An antibody Fv against a Halopseudomonas YdcH family protein

The target was a small protein of the YdcH family from Halopseudomonas.

Target sequence: MSAPHDICQDLNMTGEEMHERRKNDSELDELMTEYGDLDRRIVDAEKPTSAFISDEEMTAMKSQRLELKDRIMQRVESSQAGG

The site was a helical surface rich in acidic side chains, with a few arginines among them. The binder was an antibody Fv, whose heavy and light chains are marked HC and LC. Residues without a chain label belong to the target, and numbering is sequential along each chain rather than following an antibody convention.

Starting binder: VH: EVQLQQSGAELVKPGASVKLSCTASGFIYPGPLSHWVKQRPEQGLEWIGRINIQNGDTKYDPKFQGKATITADTSSNTAYLQLSSLTSEDTAVYYCARPYPFAYWGQGTTLTVSS VL: DIVLTQSQKFMSTSVGDRVSVTCKASQNIGRDLAWYQQKPGQSPKALIYSASNRYSGVPDRFTGSGSGTDFTLTISNVQSEDLAEYFCQQDEQSPKTFGGGTKLEIK

Backbone model:
Amino acid sequence: MSAPHDICQDLNMTGEEMHERRKNDSELDELMTEYGDLDRRIVDAEKPTSAFISDEEMTAMKSQRLELKDRIMQRVESSQAGG
Amino acid sequence: EVQLQQSGAELVKPGASVKLSCTASGFIYPGPLSHWVKQRPEQGLEWIGRINIQNGDTKYDPKFQGKATITADTSSNTAYLQLSSLTSEDTAVYYCARPYPFAYWGQGTTLTVSS
Amino acid sequence: DIVLTQSQKFMSTSVGDRVSVTCKASQNIGRDLAWYQQKPGQSPKALIYSASNRYSGVPDRFTGSGSGTDFTLTISNVQSEDLAEYFCQQDEQSPKTFGGGTKLEIK
Repeated sequence: MSAPHDICQDLNMTGEEMHERRKNDSELDELMTEYGDLDRRIVDAEKPTSAFISDEEMTAMKSQRLELKDRIMQRVESSQAGG
Repeated sequence: EVQLQQSGAELVKPGASVKLSCTASGFIYPGPLSHWVKQRPEQGLEWIGRINIQNGDTKYDPKFQGKATITADTSSNTAYLQLSSLTSEDTAVYYCARPYPFAYWGQGTTLTVSS
Repeated sequence: DIVLTQSQKFMSTSVGDRVSVTCKASQNIGRDLAWYQQKPGQSPKALIYSASNRYSGVPDRFTGSGSGTDFTLTISNVQSEDLAEYFCQQDEQSPKTFGGGTKLEIK
């Protein structure tokens, strides 16, 4: 069902631009790391051989991924020089 | 299911060092950020720091700089917390936790520093 | 450091009641607050993230609310198994910090 999400595409920025922002904003870096990990878990949990996650847990993980994305977007939009 | 298994209780003398471990199982990918938290009855929960298990990058609460060293072994999905120059203030239960923000917690490791 | 204050150290209630645990942040942290439950002799368990979102498996009688500096965990229809200490935790910035905890007793 789901493919890995490209959050940089949703933010209309390049991967290189995101990389530079993460280097200058450790909290953004943490959010991006958490987002990527959760996204990988969702993708892997949807494979036929990984049915150890209940439907309720899968729905919750997808909701959590959306919340992380919203936090990332807010942080990128409010980012500051040197920050 | 995700499980965080921590190493057993430790009884150590002041001035020594100790290395605690936390092994994750049930993850499909190598681990994300692995956090360490200290708990004492009167001091509550204190975040020590975290490591990115894949690349070794760390961040610490300044209060634990010089006291704590967090390392990881990516191949075994294990994070380590080393505490040095132990004093009675280091007597606590230590937890590992995984995001988001701390969705998964280990069972805790009791460290007792006693002369 | 962002200080989280849980002004009530102890609370007592009865099965079936509604109780509210408060947490106040020393500065605006948006929605970046989580709640944990720790039963005697156990490790913390995650209840709420991002102020109001329940983790999978958490009963809907646990409700988080608030934003900015003032946050509340409400437990409706309290059950005997809710005997625990409840901690808030901010995820807005490092170092990540916790509230001092609120011990809930069930009579």

In the starting complex, HC R50, HC K59 and LC K96 paired with an acidic patch formed by E27 and E30, while HC L33 lay against E30, T33 and E34. HC Y100 and much of the light chain faced a second stretch running from Q64 to R75. No experiment stands behind these structures or the outcomes below; all are computed predictions. Each design was made from the baseline, the best design up to that point, and compared with it.

1. The first design combined Y to N at HC position 29, R to K at LC position 31 and S to L at LC position 50. It was predicted to perform far worse against the target than the baseline. HC Y29 had rested on D44, LC R31 had formed a salt bridge with E67, and LC S50 had grazed that same glutamate. The variant could not be placed reliably, so the responsible substitution remained unknown, and the starting binder stayed as the baseline.

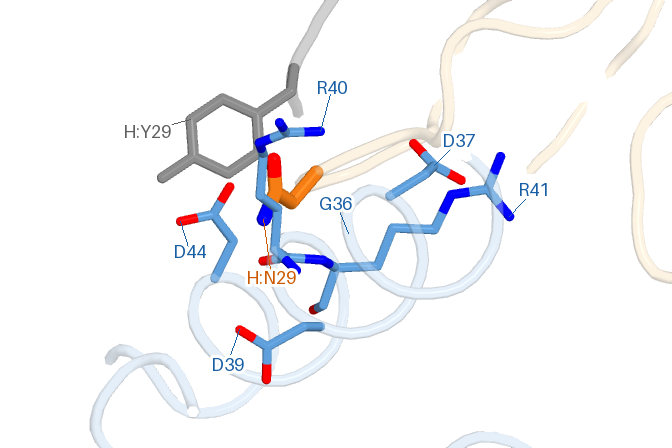
Y to N at HC position 29 is overlaid on the earlier pose near D37, R40, R41 and D44, with the old side chain in gray, the new one in orange and target residues in blue. The close-ups each come from a single predicted structure, whose polar contacts are dashed; the text counts only contacts that most of the models share.

2. Introducing P to F at HC position 32, Y to F at LC position 49 and N to V at LC position 53 gave a steep decline in predicted binding. HC P32 had contacted D37, LC Y49 had lain across Q64 and E67, and LC N53 had hydrogen-bonded to E67. No dependable pose emerged. Adding bulk and removing polar groups may have suited this polar surface poorly, and none of the three was kept.

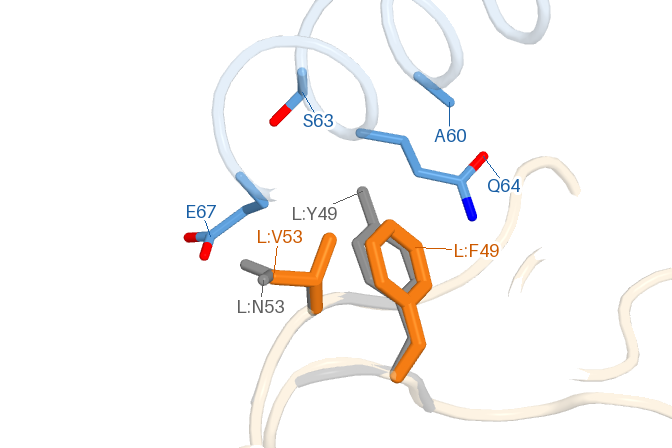
Y to F at LC position 49 and N to V at LC position 53 are overlaid on the earlier pose beside A60, S63, Q64 and E67.

3. With D to N at LC position 32, the complex was expected to form far more readily. The aspartate had made a salt bridge with R71, whereas the asparagine only brushed R71 and R75. The pose shifted: HC L33 gained a backbone hydrogen bond to E34, and HC K59 lost its salt bridges to E27 and E30. These contacts did not explain so large a gain. One possibility is that shedding a negative charge near a mostly acidic site outweighed the local ion pair. This design became the baseline.

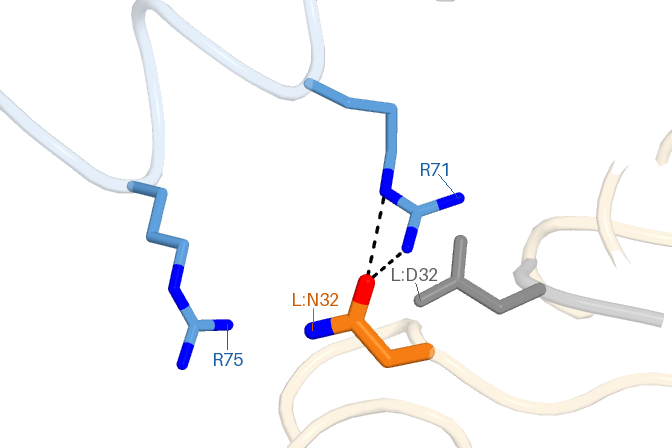
D to N at LC position 32 is shown with R71 and R75.

4. P to A at HC position 30, together with P to S at HC position 32, appeared to improve modelled binding. HC P32 had sat against E34 and D37; in a shifted pose, the serine hydrogen-bonded to D37 through both backbone and side chain. Proline has no backbone NH, so serine plausibly helped by offering donors to the carboxylate, although its effect was not isolated. HC A30 lightly touched D37, HC K59 regained its salt bridge to E27, and LC N32 settled against R71. Both substitutions were carried forward.

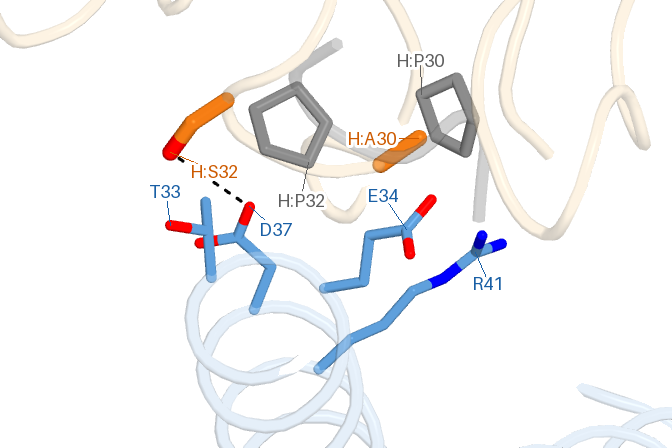
P to A at HC position 30 and P to S at HC position 32 are shown with T33, E34, D37 and R41.

5. For the binder carrying L to V at HC position 33, predicted association was strongly disfavored relative to the baseline. Leucine had fitted against E30, T33 and E34, but valine only skimmed these residues and D37, and LC K96 lost its salt bridge to E30. Even glutamates offer a nonpolar surface along their methylene groups, and the shorter, branched valine probably could not cover it. The leucine was retained.

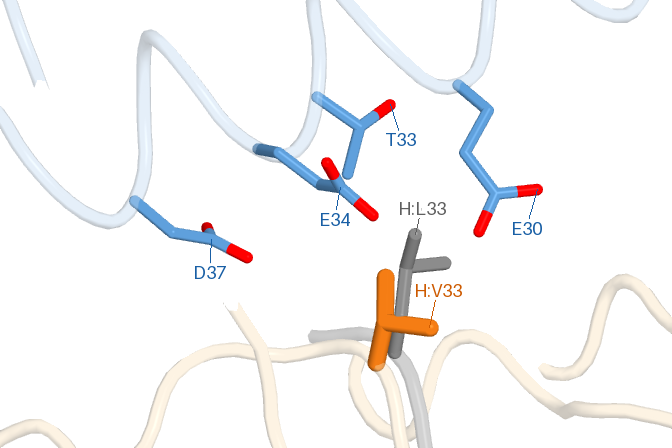
L to V at HC position 33 is shown with E30, T33, E34 and D37.

6. The design with Y to D at HC position 29 and L to T at HC position 33 was predicted to perform worse than the baseline. HC Y29 had only grazed R41; the aspartate formed a salt bridge with R40 but also approached the like charge of D37. Threonine, similar in shape to valine, replaced the close fit of leucine with faint contact to T33, E34 and D37, again suggesting insufficient reach. Neither substitution was kept.

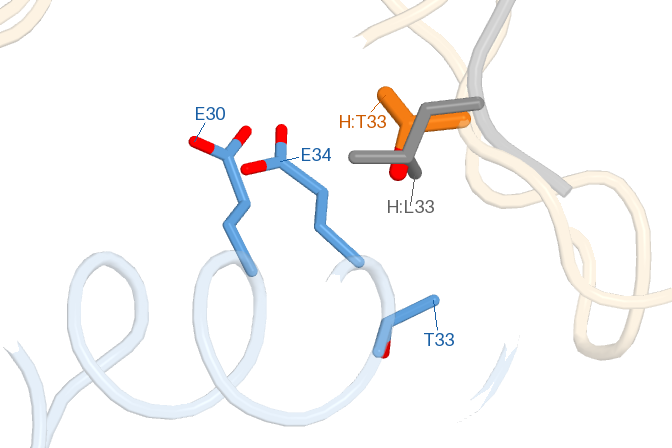
L to T at HC position 33 is shown with E30, T33 and E34.

7. Introducing Y to H at HC position 100 and R to T at LC position 31 brought a decline in computed binding. The tyrosine had lain against E34, Q64 and L68 and hydrogen-bonded to R71. In a shifted pose, histidine contacted L31, L68 and R71, with hydrogen bonds to E34 and R71. The salt bridge from LC R31 to E67 disappeared, as did the bonds from HC S32 to D37. The new contacts apparently did not repay these losses, and the baseline stood.

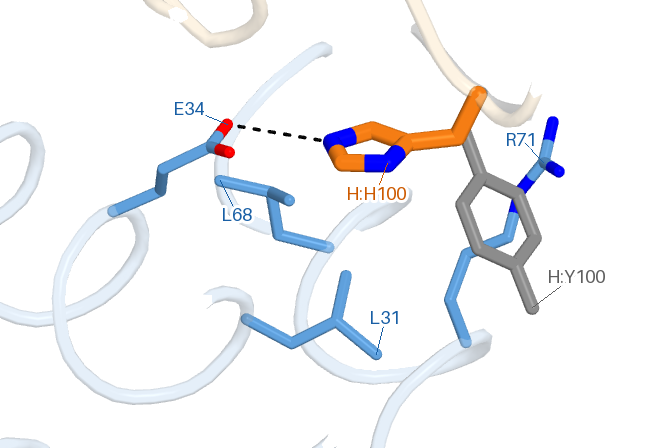
Y to H at HC position 100 is shown with target residues L31, E34, L68 and R71, the old binder overlaid on the new pose.

8. With N to L at LC position 32, the complex was expected to form far less readily. The asparagine had both touched and hydrogen-bonded to R71. Leucine, whose side chain cannot make that bond, lay against R75 in a different pose. Together with design 3, this suggested that the position favored a neutral but polar side chain, and asparagine stayed.

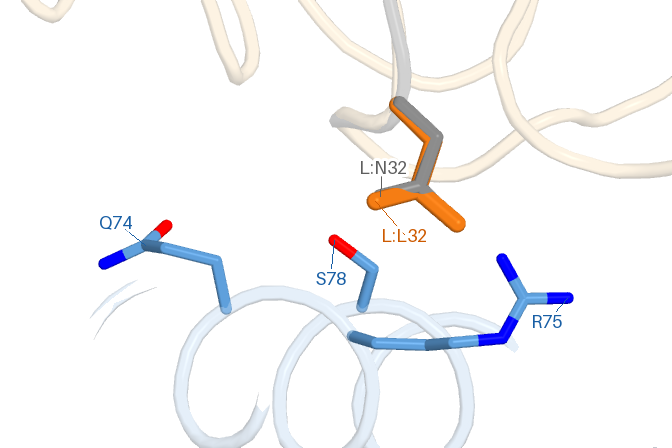
N to L at LC position 32 is shown with Q74, R75 and S78, the old binder overlaid on the new pose.

9. K to R at HC position 59 appeared to have little effect on predicted binding. Arginine preserved the hydrogen bond to S26 and the salt bridge to E27, but not the bridge to E30. That pairing seemed dispensable, perhaps because E30 had other partners in HC R50 and LC K96. The baseline kept its lysine.

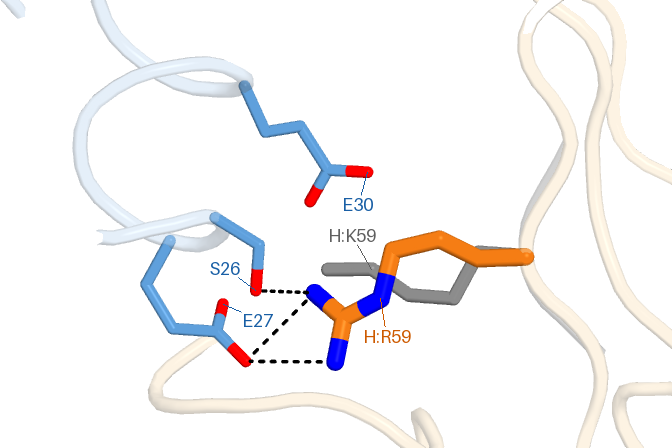
K to R at HC position 59 is shown with S26, E27 and E30.

10. For the binder carrying Y to F at HC position 29 and Q to N at LC position 93, modelled association was on par with the baseline. Either aromatic ring made only glancing contact with R41. Either amide just reached E27, with the asparagine also brushing R75. Such conservative changes at loosely engaged positions seemed to matter little, and they were not adopted.

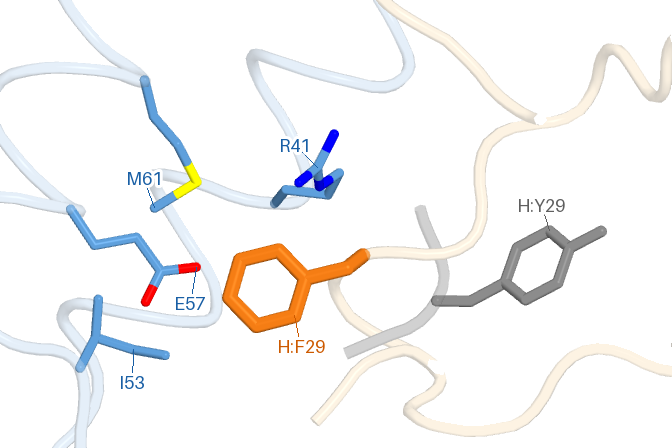
Y to F at HC position 29 is shown with R41, I53, E57 and M61.

11. The design with Y to R at HC position 29, G to H at HC position 31 and Q to N at LC position 93 was predicted to perform better than the baseline. Where glycine had scarcely reached D37, histidine lay against R41 and hydrogen-bonded to it, and HC A30 also closed onto R41. HC R29 had no persistent contact, and LC N93 remained peripheral. The histidine was therefore the likeliest contributor, since a neutral imidazole can accept a hydrogen bond from arginine, but it was not tested alone. All three substitutions entered the baseline.

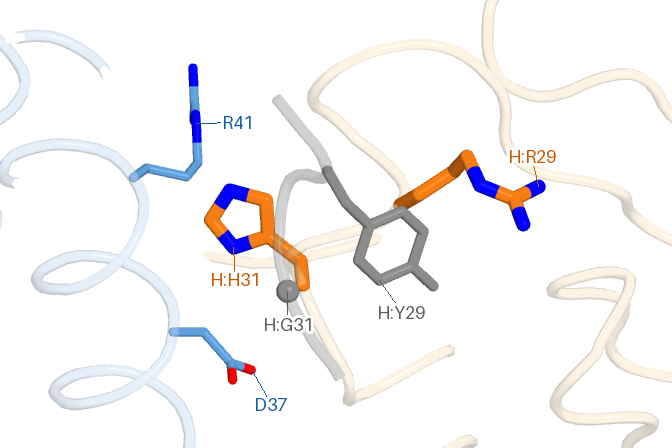
G to H at HC position 31 and Y to R at HC position 29 are shown with D37 and R41.

12. Introducing A to N at HC position 30 and L to K at HC position 33 produced a large decline in predicted binding. The asparagine exchanged packing against R41 for a backbone hydrogen bond. The lysine still touched T33 and formed salt bridges with E30 and E34, but HC R50 lost its packing against E30, LC K96 its bridge to E30, and HC Y104 its hydrogen bond to R41. Another cation may have competed for a glutamate that was already well served. The pair was discarded.

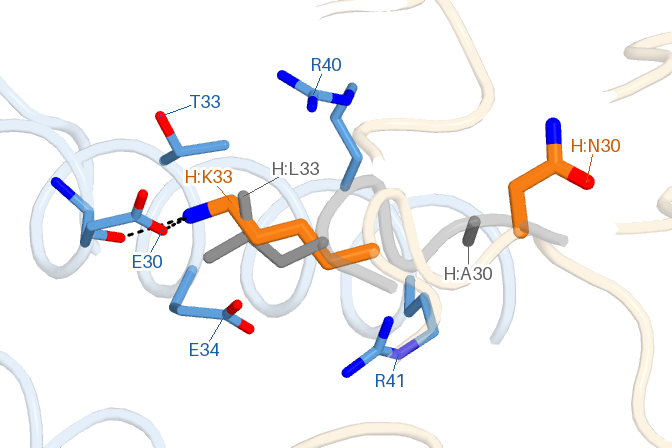
L to K at HC position 33 and A to N at HC position 30 are shown with E30, T33, E34, R40 and R41.

13. With R to S at HC position 50 and Y to E at HC position 100, the complex was expected to form far less readily. HC R50 had paired with E30, while HC Y100 had covered Q64 and L68 and bonded to R71. The variant had no trustworthy pose. Losing a cation and an aromatic ring while adding an acid plausibly hurt at this acidic site, though the effects could not be separated. The baseline was unchanged.

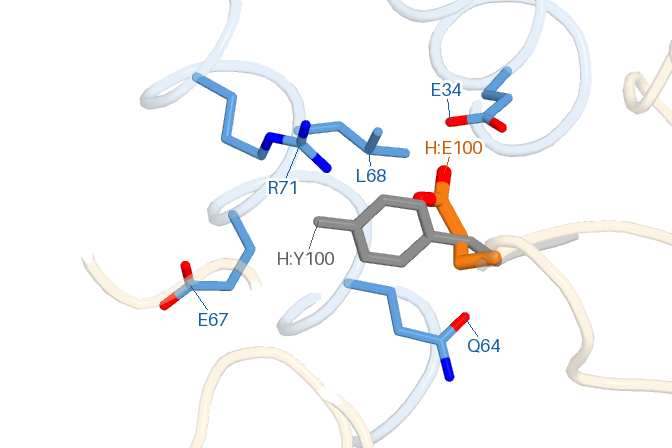
Y to E at HC position 100 is overlaid on the earlier pose with E34, Q64, E67, L68 and R71.

14. H to G at HC position 31, D to S at LC position 91 and K to R at LC position 96 together appeared to impair modelled binding. Glycine gave up the histidine's hold on R41. LC S91 no longer put a like charge near E34 and kept the backbone bond to R71, but lost the salt bridge to it. LC R96 paired with E27 alone, where lysine had also reached E30. Each substitution removed a contact, so none could be singled out, and none was kept.

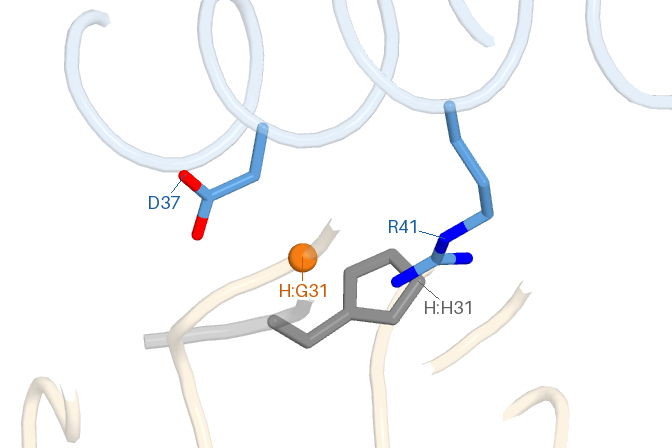
H to G at HC position 31 is shown with D37 and R41.

15. For the binder carrying D to R at HC position 57, N to Y at LC position 93 and S to N at LC position 94, predicted association was heavily disfavored relative to the baseline. HC D57 had sat near the like charge of D29, LC N93 had grazed E27 and R75, and LC S94 had bonded to E27 through backbone and side chain. Larger residues beside E27 may have outweighed any relief of repulsion, but without a reliable pose this remained conjecture. The design was set aside.

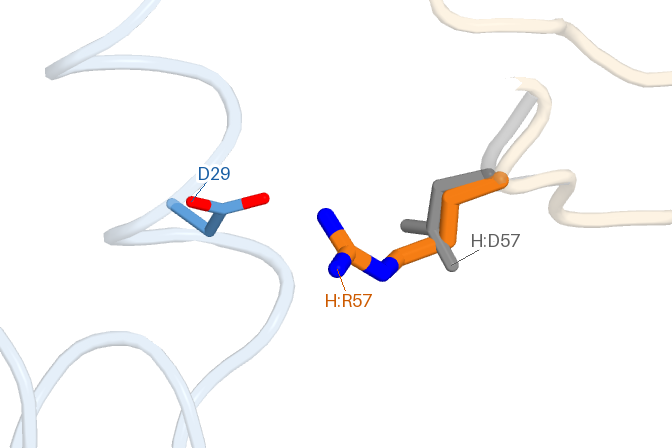
D to R at HC position 57 is overlaid on the earlier pose beside D29.

16. The design with F to Y at HC position 27, Y to K at LC position 49 and K to D at LC position 96 was predicted to perform far worse than the baseline. HC F27 had rested on R41, LC Y49 on Q64 and E67, and LC K96 had bridged E27 and E30. The new complex could not be modelled with confidence. An aspartate facing those glutamates was a plausible liability, though the other substitutions may have contributed. The baseline stood.

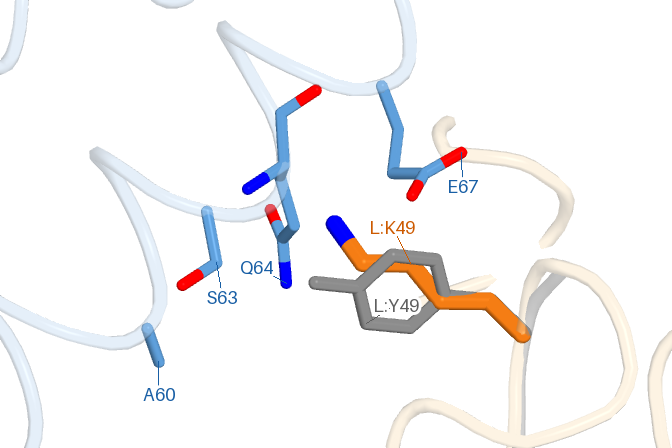
Y to K at LC position 49 is overlaid on the earlier pose with A60, S63, Q64 and E67.

17. Introducing D to H at LC position 91 gave no appreciable shift in predicted binding. Histidine kept the backbone bond to R71, replaced the salt bridge with a hydrogen bond and removed the like charge near E34. HC Y100 and LC S50 gained contacts, while HC K59 lost its bridge to E30 and LC N32 its bond to R71. Gains and losses seemed to cancel, and the aspartate stayed.

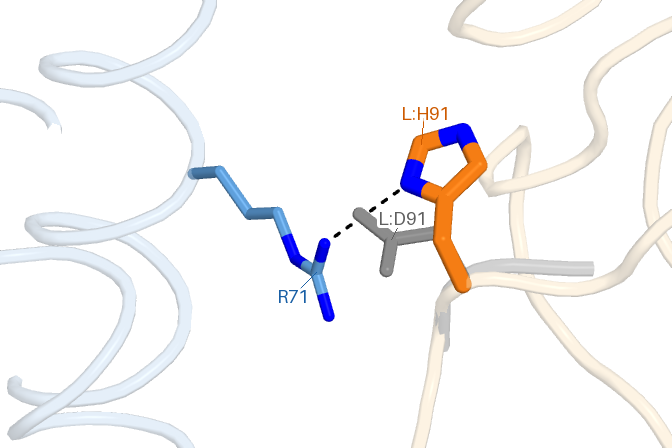
D to H at LC position 91 is shown with R71.

18. With H to K at HC position 31 and Y to D at HC position 100, the complex was expected to form far less readily. The histidine had engaged R41, and the tyrosine Q64, L68 and R71. No convincing pose was found. Lysine may have been repelled by R41, and aspartate probably could not replace the aromatic surface. Neither was adopted.

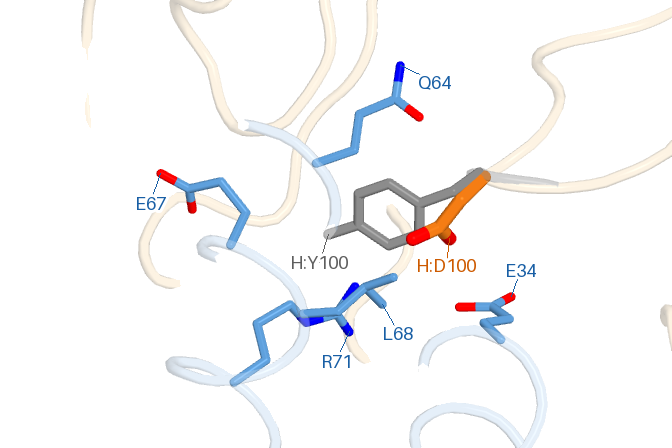
Y to D at HC position 100 is overlaid on the earlier pose with E34, Q64, E67, L68 and R71.

Design 11 was the best overall, with a confidently modelled interface and far better predicted binding than the starting binder. It carried HC R29, HC A30, HC H31, HC S32, LC N32 and LC N93.

Final binder: VH: EVQLQQSGAELVKPGASVKLSCTASGFIRAHSLSHWVKQRPEQGLEWIGRINIQNGDTKYDPKFQGKATITADTSSNTAYLQLSSLTSEDTAVYYCARPYPFAYWGQGTTLTVSS VL: DIVLTQSQKFMSTSVGDRVSVTCKASQNIGRNLAWYQQKPGQSPKALIYSASNRYSGVPDRFTGSGSGTDFTLTISNVQSEDLAEYFCQQDENSPKTFGGGTKLEIK

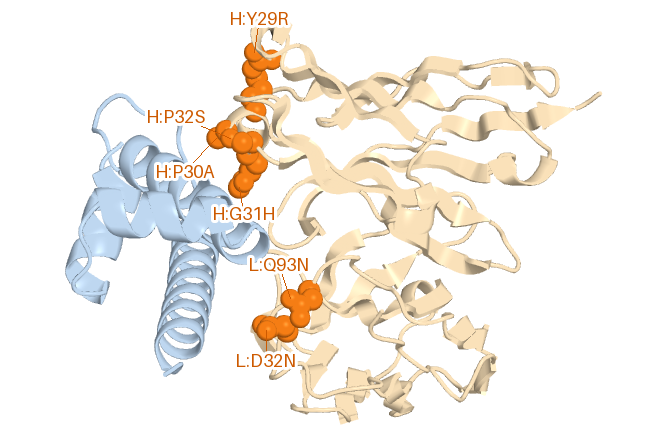
The whole final complex is shown with the target in pale blue, the binder in pale orange and the side chains that differ from the start as orange spheres.

The predictions favored a binder that met E27 and E30 with cations at HC positions 50 and 59 and LC position 96, supported by a small hydrogen-bonding residue at LC position 94. They favored leucine at HC position 33 against E30, T33 and E34, serine at HC position 32 for D37, and probably histidine at HC position 31 for R41. Along Q64 to R71, the preferred design had tyrosines at HC position 100 and LC position 49, arginine at LC position 31 and a neutral amide at LC position 32. Single substitutions supported the preferences for HC L33 and LC N32; the others were inferred from contacts and combined changes. HC position 59 tolerated arginine, and LC position 91 tolerated histidine.

The predictions disfavored designs that shortened or charged HC L33, put an acid or leucine at LC position 32, replaced HC Y100, or removed the positive charge of HC R50 or LC K96. On this highly charged target, an added salt bridge did not ensure better predicted binding, and the gains came with neutral polar side chains at the interface.